# Shaping a nanobody against a MoaD/ThiS family protein

The surface covered by this nanobody consisted of two short helical stretches, an exposed strand and the loops next to them. It belonged to a MoaD/ThiS family protein from Alphaproteobacteria.

Target sequence: MKILFFGRLADSLGRELELDVPETGCTVAELRGRLAGAVSSPGVRACIDRVIVADSARVLPHHEVAFVPPLSGG

Starting nanobody: QVQLVESGGGLVQAGGSLRLSCAASGFTDPIPFMHWYRQAPGKEREWVAAISVESGPTHYADSVKGRFTISRDNAKNTVYLQMNSLKPEDTAVYYCNVIVRYRDGVMRQYWGQGTQVTVSS

The two are predicted to dock like this:
């Protein structure tokens, strides 16, 4: 599974990471834990294949996951 | 070249404790994340715990919360896993894992060779 990081996350962490997940998958909440809270800040959204998802969503080995930080202002 | 050396595995009775260590060397930048994974016989490798390079928040898989504690000694570039209240289902090879960032922004994982933990009933 590939994870992409956008905005300030890319600057502080890196722009992409490959992680292994079981064939049965794991949840987005588990992925945030594997990243030790770096992507668990309020407003950091998770996407699977470009669709915003809830933390209960299941990630499979072929998915592309993105973490997108919040932007302030209008 | 990044190198990871795990130690501290062994045989212990259910309810017992073990402390695993993983010494990391051969990197030039701070490692953003250090992890423990485990692989039980016949199962896929699973994530157990994570800690950030800044000694920030720790996170755990639900199956080990309250029993395992991950910690880090930044001066020694060493991560630890304190395992308490061990159960037979914790039997596995435990792997240290670090994520290192390269200058192109791509992060790569490095794995140790693993240390065997066996919990007897």
């Amino acid at each position: 599974m590939k994870i992409l990081f956008f905005g300030r996350l890319a600057d502080s962490l890196g722009r992409e990471l490959e992680l292994d997940v079981p064939e049965t998958g794991c949840t987005v909440a588990e992925l945030r834990g594997r990243l030790a809270g770096a992507v668990s800040s309020p407003g950091v959204r998770a996407c699977i294949d470009r669709v915003i998802v809830a933390d209960s969503a299941r990630v499979l080995p072929h998915h592309e996951v993105a973490f997108v930080p919040p932007l302030s202002g209008g | 070249q990044v190198q990871l050396v795990e130690s501290g595995g062994g045989l212990v009775q259910a309810g017992g404790s073990l402390r695993l260590s993983c010494a990391a060397s051969g990197f030039t930048d701070p490692i953003p994340f250090m992890h423990w994974y485990r692989q039980a016989p016949g199962k896929e490798r699973e994530w157990v715990a994570a800690i950030s390079v800044e000694s920030g928040p720790t996170h755990y898989a639900d199956s080990v919360k309250g029993r395992f504690t991950i910690s880090r000694d930044n001066a020694k570039n060493t991560v630890y896993l304190q395992m308490n209240s061990l159960k037979p289902e914790d039997t596995a090879v435990y792997y240290c894992n670090v994520i290192v960032r390269y200058r192109d922004g791509v992060m790569r994982q490095y794995w140790g060779q693993g240390t065997q933990v066996t919990v007897s009933s």

All structures and outcomes here came from computation, and none was measured in an experiment. Residues are numbered sequentially along each chain, not by an antibody scheme. Each trial changed the current lead, the best design up to that point, and was compared with it.

## The helix around target Arg34

Trial 1 combined F33V in CDR1 with G105E in CDR3. Binder Phe33 lay against target Leu13, Leu35, Ala36 and Ala38, while Gly105 made a backbone hydrogen bond with target Arg15. Under these substitutions, predicted affinity moved downward. The variant could not be placed reliably, and either the smaller hydrophobic group or the loss of glycine could have been responsible.

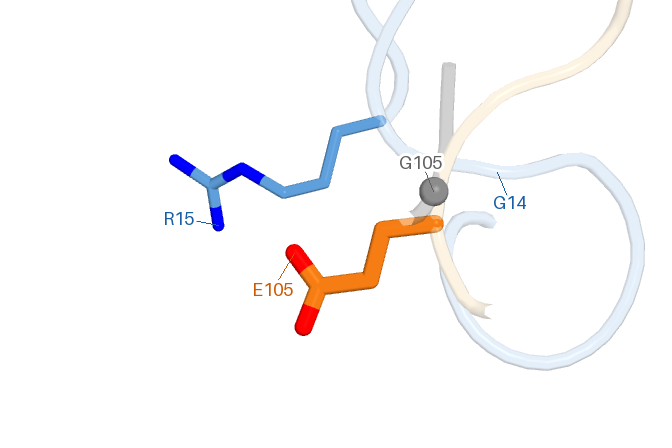
G105E near target Gly14 and Arg15, with the old side chain in gray, the new one in orange and target residues in blue. Dashes in these pictures mark polar contacts in a single prediction; the text counts only contacts that most of the models share.

Trial 2 made A50Y in CDR2, where the alanine touched target Arg34 and Ala36. If this substitution were made, binding would probably be compromised. No dependable binding arrangement emerged, which suggested too little room for a ring against the helix.

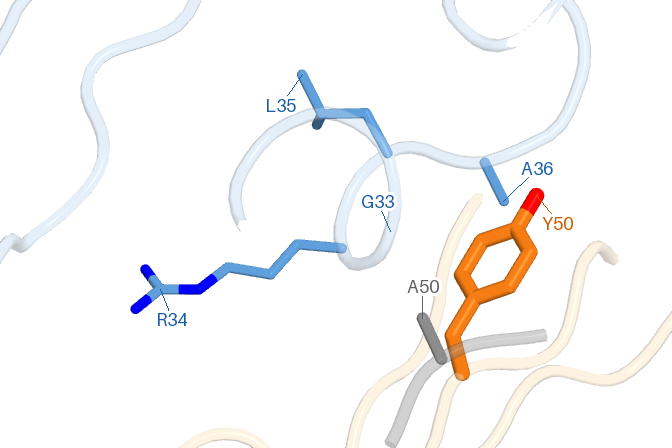
A50Y beside target Gly33, Arg34, Leu35 and Ala36.

Trial 3 tested H35Y in CDR1. The histidine rested on target Arg34 and hydrogen-bonded to its backbone. In the model, the variant looked like a much worse binder than the current lead. Its placement was uncertain, perhaps because the longer tyrosine could not reproduce that bond. The starting design remained the lead.

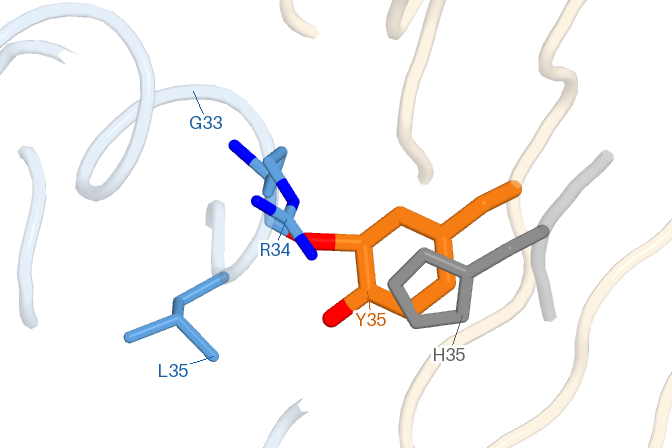
H35Y with target Gly33, Arg34 and Leu35.

## CDR3 along the exposed strand

Trial 4 paired V53T in CDR2 with Q109E in CDR3. Binder Val53 had no lasting contact with the target, and Gln109 leaned on target Leu19. Under this pair, computed affinity rose sharply, and both substitutions were carried forward.

Glu109 kept the Leu19 contact and added a hydrogen bond to the backbone of target Asp20 and a salt bridge with target Arg34. Framework Tyr37 also engaged that arginine, while binder Arg101 lost its contacts with target Asp11 and Leu13. Thr53 stayed clear of the target. Charge pairing offered a plausible explanation, although neither substitution was tested alone.

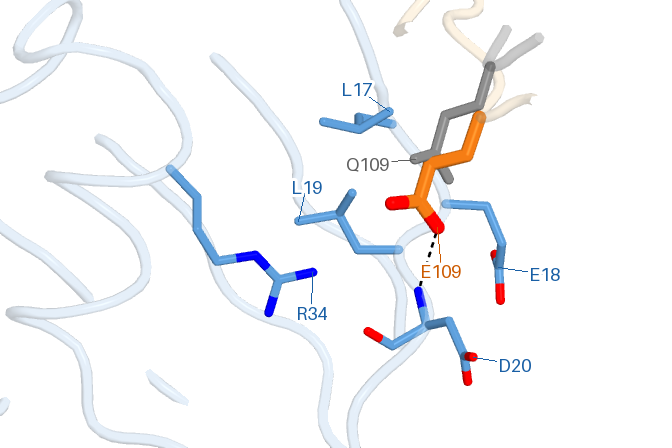
Q109E among target Leu17, Glu18, Leu19, Asp20 and Arg34.

Trial 5 introduced V106Y and R108I in CDR3. Val106 sat against target Glu16, and Arg108 only grazed target Leu17. With both in place, binding would probably be severely compromised. No reliable complex was obtained. Extra bulk or the lost positive charge might have disturbed the loop beside this acidic strand.

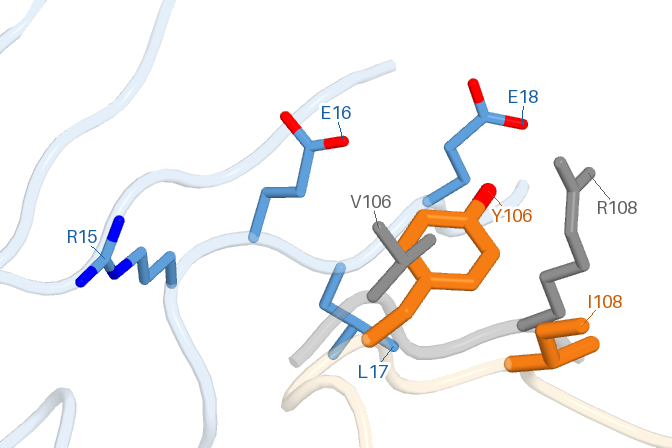
V106Y and R108I along target Arg15, Glu16, Leu17 and Glu18.

Trial 6 combined R101G, G105R and R108M. In the lead, Arg101 hydrogen-bonded to the backbone of target Leu13, Gly105 paired with the backbone of target Arg15 and Glu16, and Arg108 brushed target Leu17. The variant was predicted to be a far worse binder than the lead. It had no trustworthy placement. Moving a glycine within CDR3 could have reshaped the loop, but the three effects could not be separated.

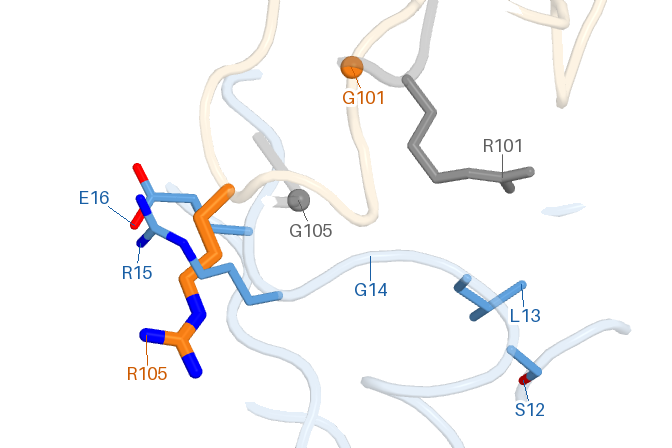
G105R and R101G, overlaid on the earlier design's pose, near target Ser12 through Glu16.

Trial 7 made G105Y alone, replacing the glycine that paired with target Arg15 and Glu16. Predicted affinity fell steeply, and the binding arrangement became uncertain. Glycine can adopt backbone angles that strain other residues, and this part of the loop may have needed them.

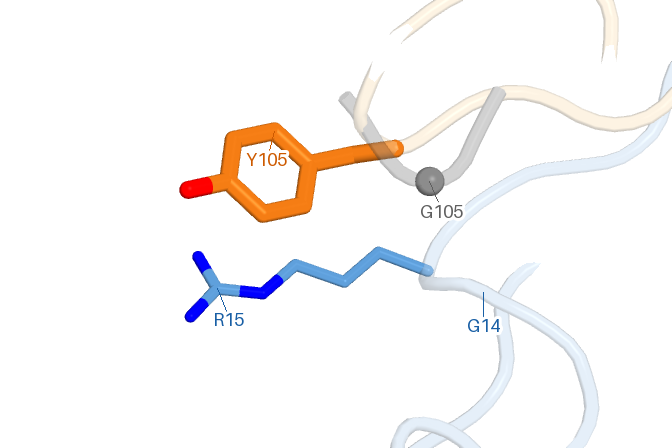
G105Y next to target Gly14 and Arg15.

Trial 8 joined V106R with E109L. Val106 touched target Glu16, while Glu109 engaged target Leu19, Asp20 and Arg34. If these substitutions were made, binding would probably suffer greatly. The model found no convincing way to seat the variant. Leucine could not supply glutamate's polar side-chain interactions, though the arginine might also have interfered.

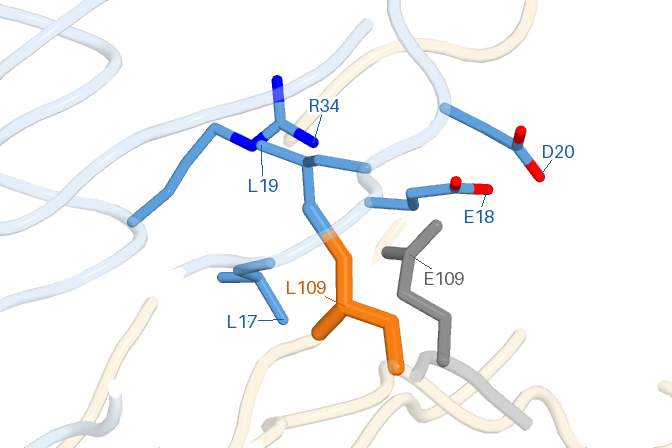
E109L with target Leu17 through Asp20 and Arg34.

## The CDR loops at the rim

Trial 9 made P57A in CDR2, where the proline had only a glancing contact with target Ala36. The variant looked like a better binder in the prediction and became the current lead. Ala57 touched Ala36 just as lightly, so contacts did not explain the gain. Removing proline's ring may have let the loop relax.

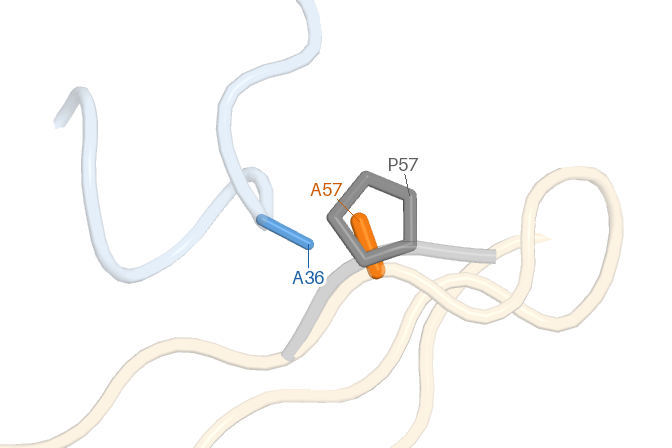
P57A near target Ala36.

Trial 10 tested G105D at the glycine whose backbone bonded to target Arg15 and Glu16. Under this substitution, computed affinity dropped markedly. Asp105 kept those bonds and even formed a salt bridge with Arg15, but binder Asp104 lost its backbone bond to that arginine, and binder Met107 lost contact with target Gly14. As with tyrosine, a side chain here seemed to disturb the loop, and an attractive charge did not compensate.

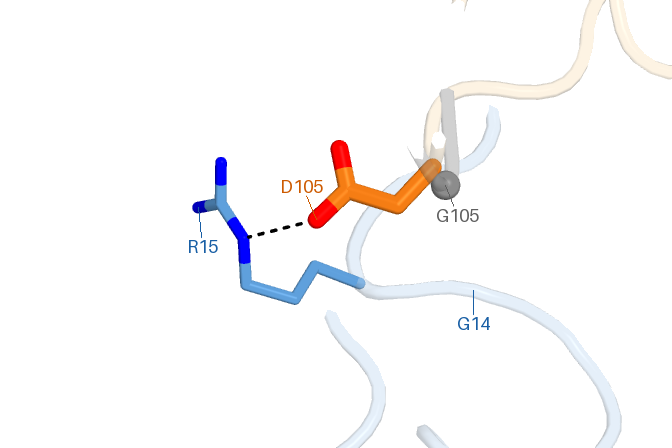
G105D beside target Gly14 and Arg15.

Trial 11 combined F33I, S55G in CDR2 and Y102L in CDR3. Phe33 covered target Leu13, Leu35, Ala36 and Ala38, whereas Ser55 and Tyr102 had no persistent target contacts. Together, these substitutions would probably weaken binding considerably. Ile33 reached only Leu13 and Leu35, and framework Glu44 lost contacts with target Pro22 and Thr24. Changes so far apart suggested a shift in how the nanobody sat, without identifying the cause.

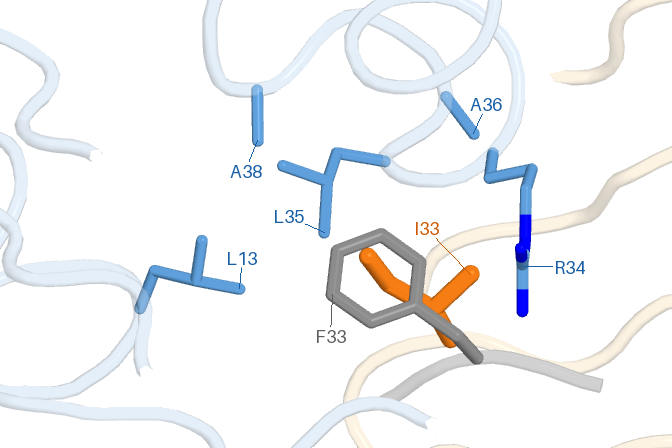
F33I facing target Leu13, Arg34, Leu35, Ala36 and Ala38.

Trial 12 isolated Y102L, at a position that did not regularly meet the target. In the model, this variant looked neither better nor worse than the lead, and it was not kept. Leu102 also stayed off the target. Binder Arg101 gained contacts with target Ser12 and Leu13, and binder Asp104 formed a salt bridge with target Arg15, but these brought no net benefit.

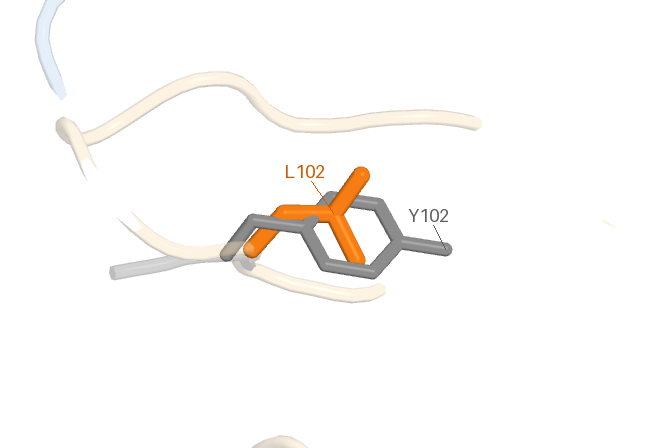
Y102L, with no target residue close enough to be drawn.

Trial 13 isolated S55G, likewise away from the target. Predicted affinity moved far downward. Gly55 made no lasting contact either. Binder Arg101 gained a bond to the backbone of target Ser12, but binder Glu44 slipped off target Thr24 and binder Met107 lost its backbone bond with target Glu18. Glycine may have loosened CDR2, an indirect effect that could also account for trial 11.

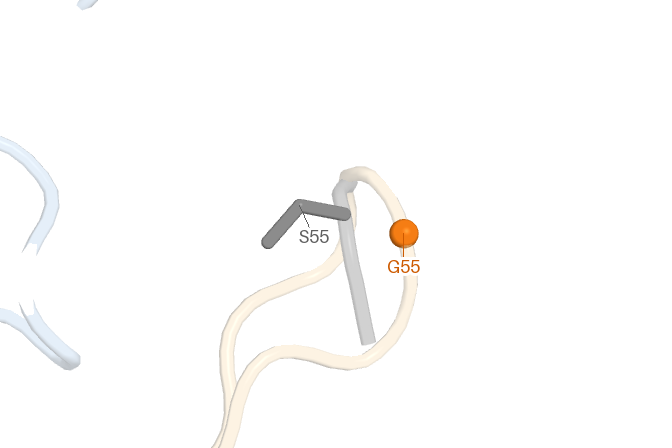
S55G, with no target residue near enough to appear.

## The hydrophobic patch and its borders

Trial 14 made M107F in CDR3. The methionine nestled among target Phe5, Leu13, Gly14 and Leu17, and its backbone paired with target Glu16 and Glu18. This substitution would probably damage binding badly. The variant could not be positioned with confidence, suggesting that a rigid ring did not fit where a flexible chain had.

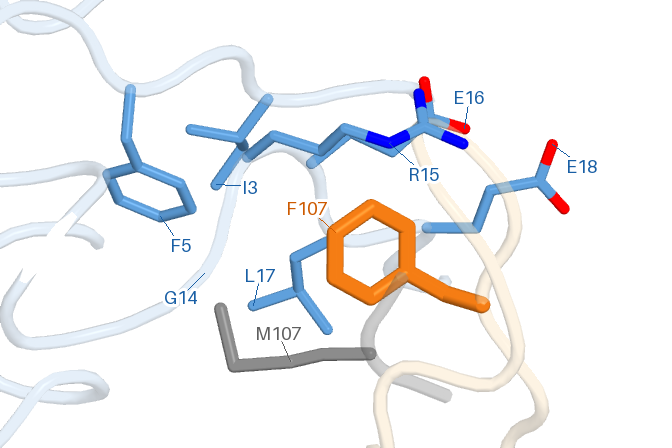
M107F, overlaid on the earlier design's pose, among target Ile3, Phe5 and Gly14 through Glu18.

Trial 15 combined T53V, E54V and E109P. In CDR2, Thr53 stood clear of the target and Glu54 skimmed target Ser12. Glu109 touched target Leu19 and bonded to the backbone of target Asp20, close to that residue's like charge. The variant looked like a much poorer binder by computation, with no settled placement. Proline removes both the carboxylate and a backbone hydrogen-bond donor, though the CDR2 changes could also have contributed.

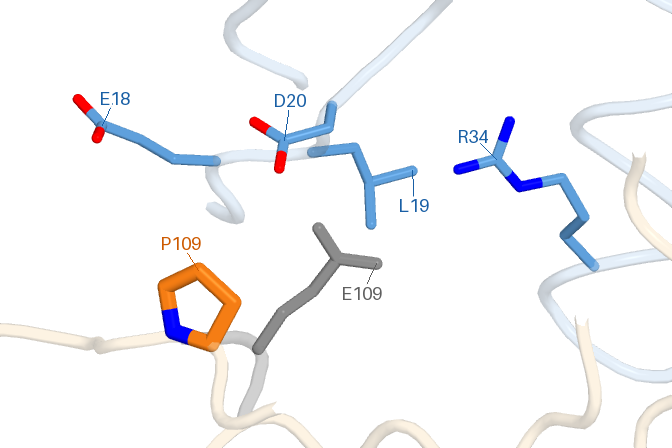
E109P, overlaid on the earlier design's pose, near target Glu18, Leu19, Asp20 and Arg34.

Trial 16 paired F33I with S55G, again replacing the ring over target Leu13, Leu35, Ala36 and Ala38 and the serine outside the interface. Under this pair, modelled affinity declined sharply. Ile33 retained only Leu35, and binder Ala50 gained contact with target Ala36. The contacts lost by binder Glu44 and Met107 matched those lost with S55G alone, so isoleucine could not be blamed on this evidence.

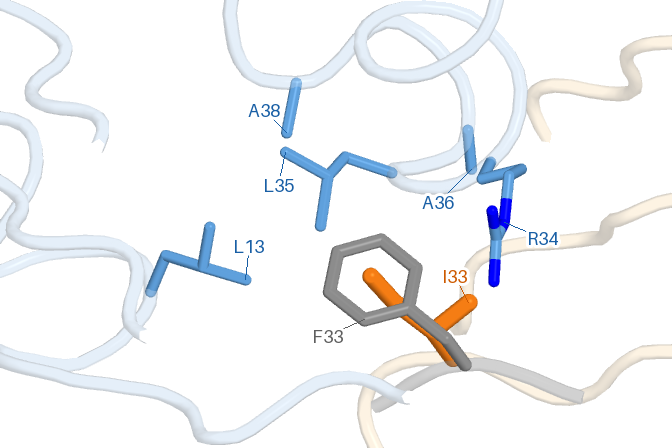
F33I with target Leu13 and Arg34, Leu35, Ala36 and Ala38.

Trial 17 made E109D, shortening the side chain that met target Leu19 and the backbone of target Asp20. Binding would probably be strongly impaired by this change. Asp109 lost both interactions but remained near the negative charge of Asp20, and binder Glu44 lost contact with target Thr24. Reach evidently mattered, since keeping the charge was not enough.

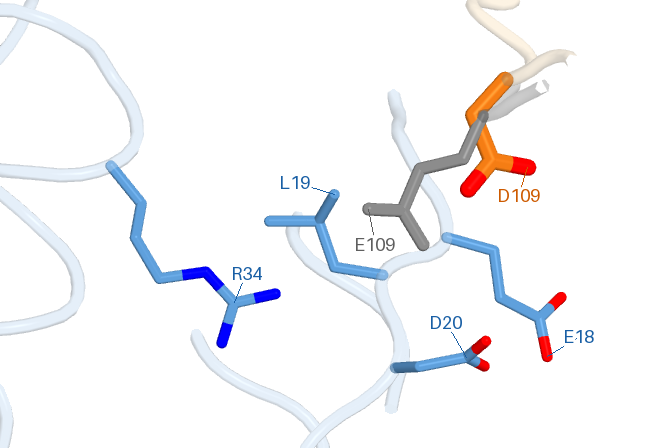
E109D beside target Glu18, Leu19, Asp20 and Arg34.

Trial 18 combined P32L and F33I in CDR1 with Y102L. Pro32 and Tyr102 made no sustained target contact, while Phe33 spanned target Leu13, Leu35, Ala36 and Ala38. The variant was predicted to bind better than the lead, and all three substitutions were kept.

Leu32 now covered target Leu13, Ile33 met Leu35 and Ala36, and Leu102 remained off the target. Binder Glu44 gained a bond to the backbone of target Glu23. Binder Glu109 no longer sat close to the charge of target Asp20, while binder Met107 lost its bond with target Glu18. The two aliphatic CDR1 residues seemed to share the phenylalanine's former job, although neither was tested alone.

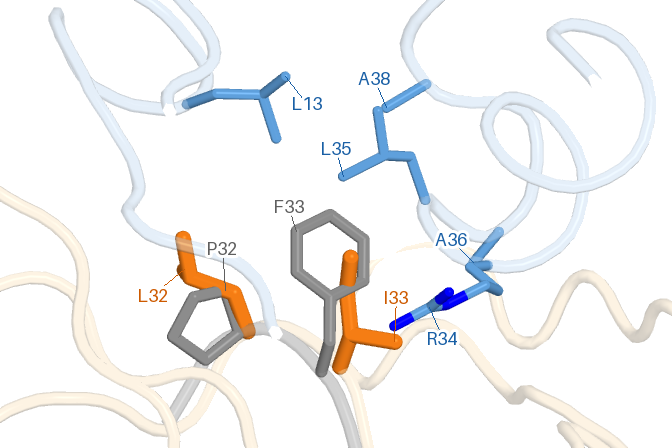
F33I and P32L facing target Leu13, Arg34, Leu35, Ala36 and Ala38.

## What the target wants from a binder

The design from trial 18 was the best overall, with a confidently modelled interface and much better predicted binding than the start. It carried P32L, F33I, V53T, P57A, Y102L and Q109E.

Final sequence: QVQLVESGGGLVQAGGSLRLSCAASGFTDPILIMHWYRQAPGKEREWVAAISTESGATHYADSVKGRFTISRDNAKNTVYLQMNSLKPEDTAVYYCNVIVRLRDGVMREYWGQGTQVTVSS

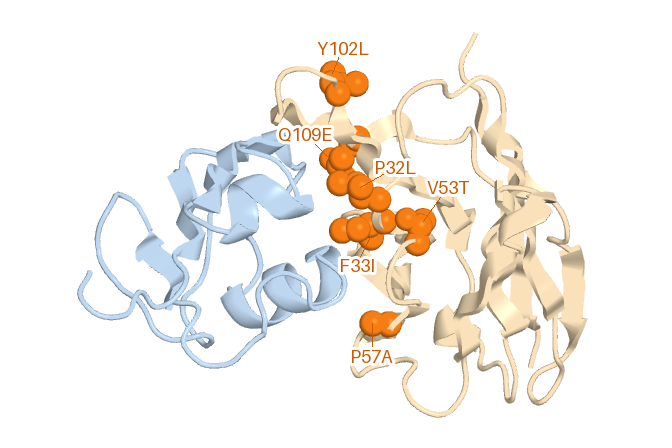
The final complex, with the target in pale blue, the binder in pale orange and side chains that differ from the start as orange spheres.

The predictions favored hydrophobic cover for target Leu13, Leu35 and Ala36, supplied by binder Leu32 and Ile33 together, and a flexible Met107 among target Phe5, Leu13 and Leu17. Around target Arg34, they favored keeping binder His35 and a small Ala50, flanked by Tyr37 and Trp47. Framework Glu44 and Arg45 extended the interface to target Asp20 through Thr24.

Along the strand, they favored backbone pairing through CDR3, with glycine at binder position 105 and glutamate at 109. That glutamate still reached target Leu19 and the Asp20 backbone in the final model, although its salt bridge with Arg34 had not persisted. In CDR2, the predictions favored serine over glycine at 55 and alanine over proline at 57, despite little or no target contact. They argued against larger rings at binder positions 35, 50 and 107, a shorter acid at 109, and any of the side chains tried at 105, even one that gained a salt bridge.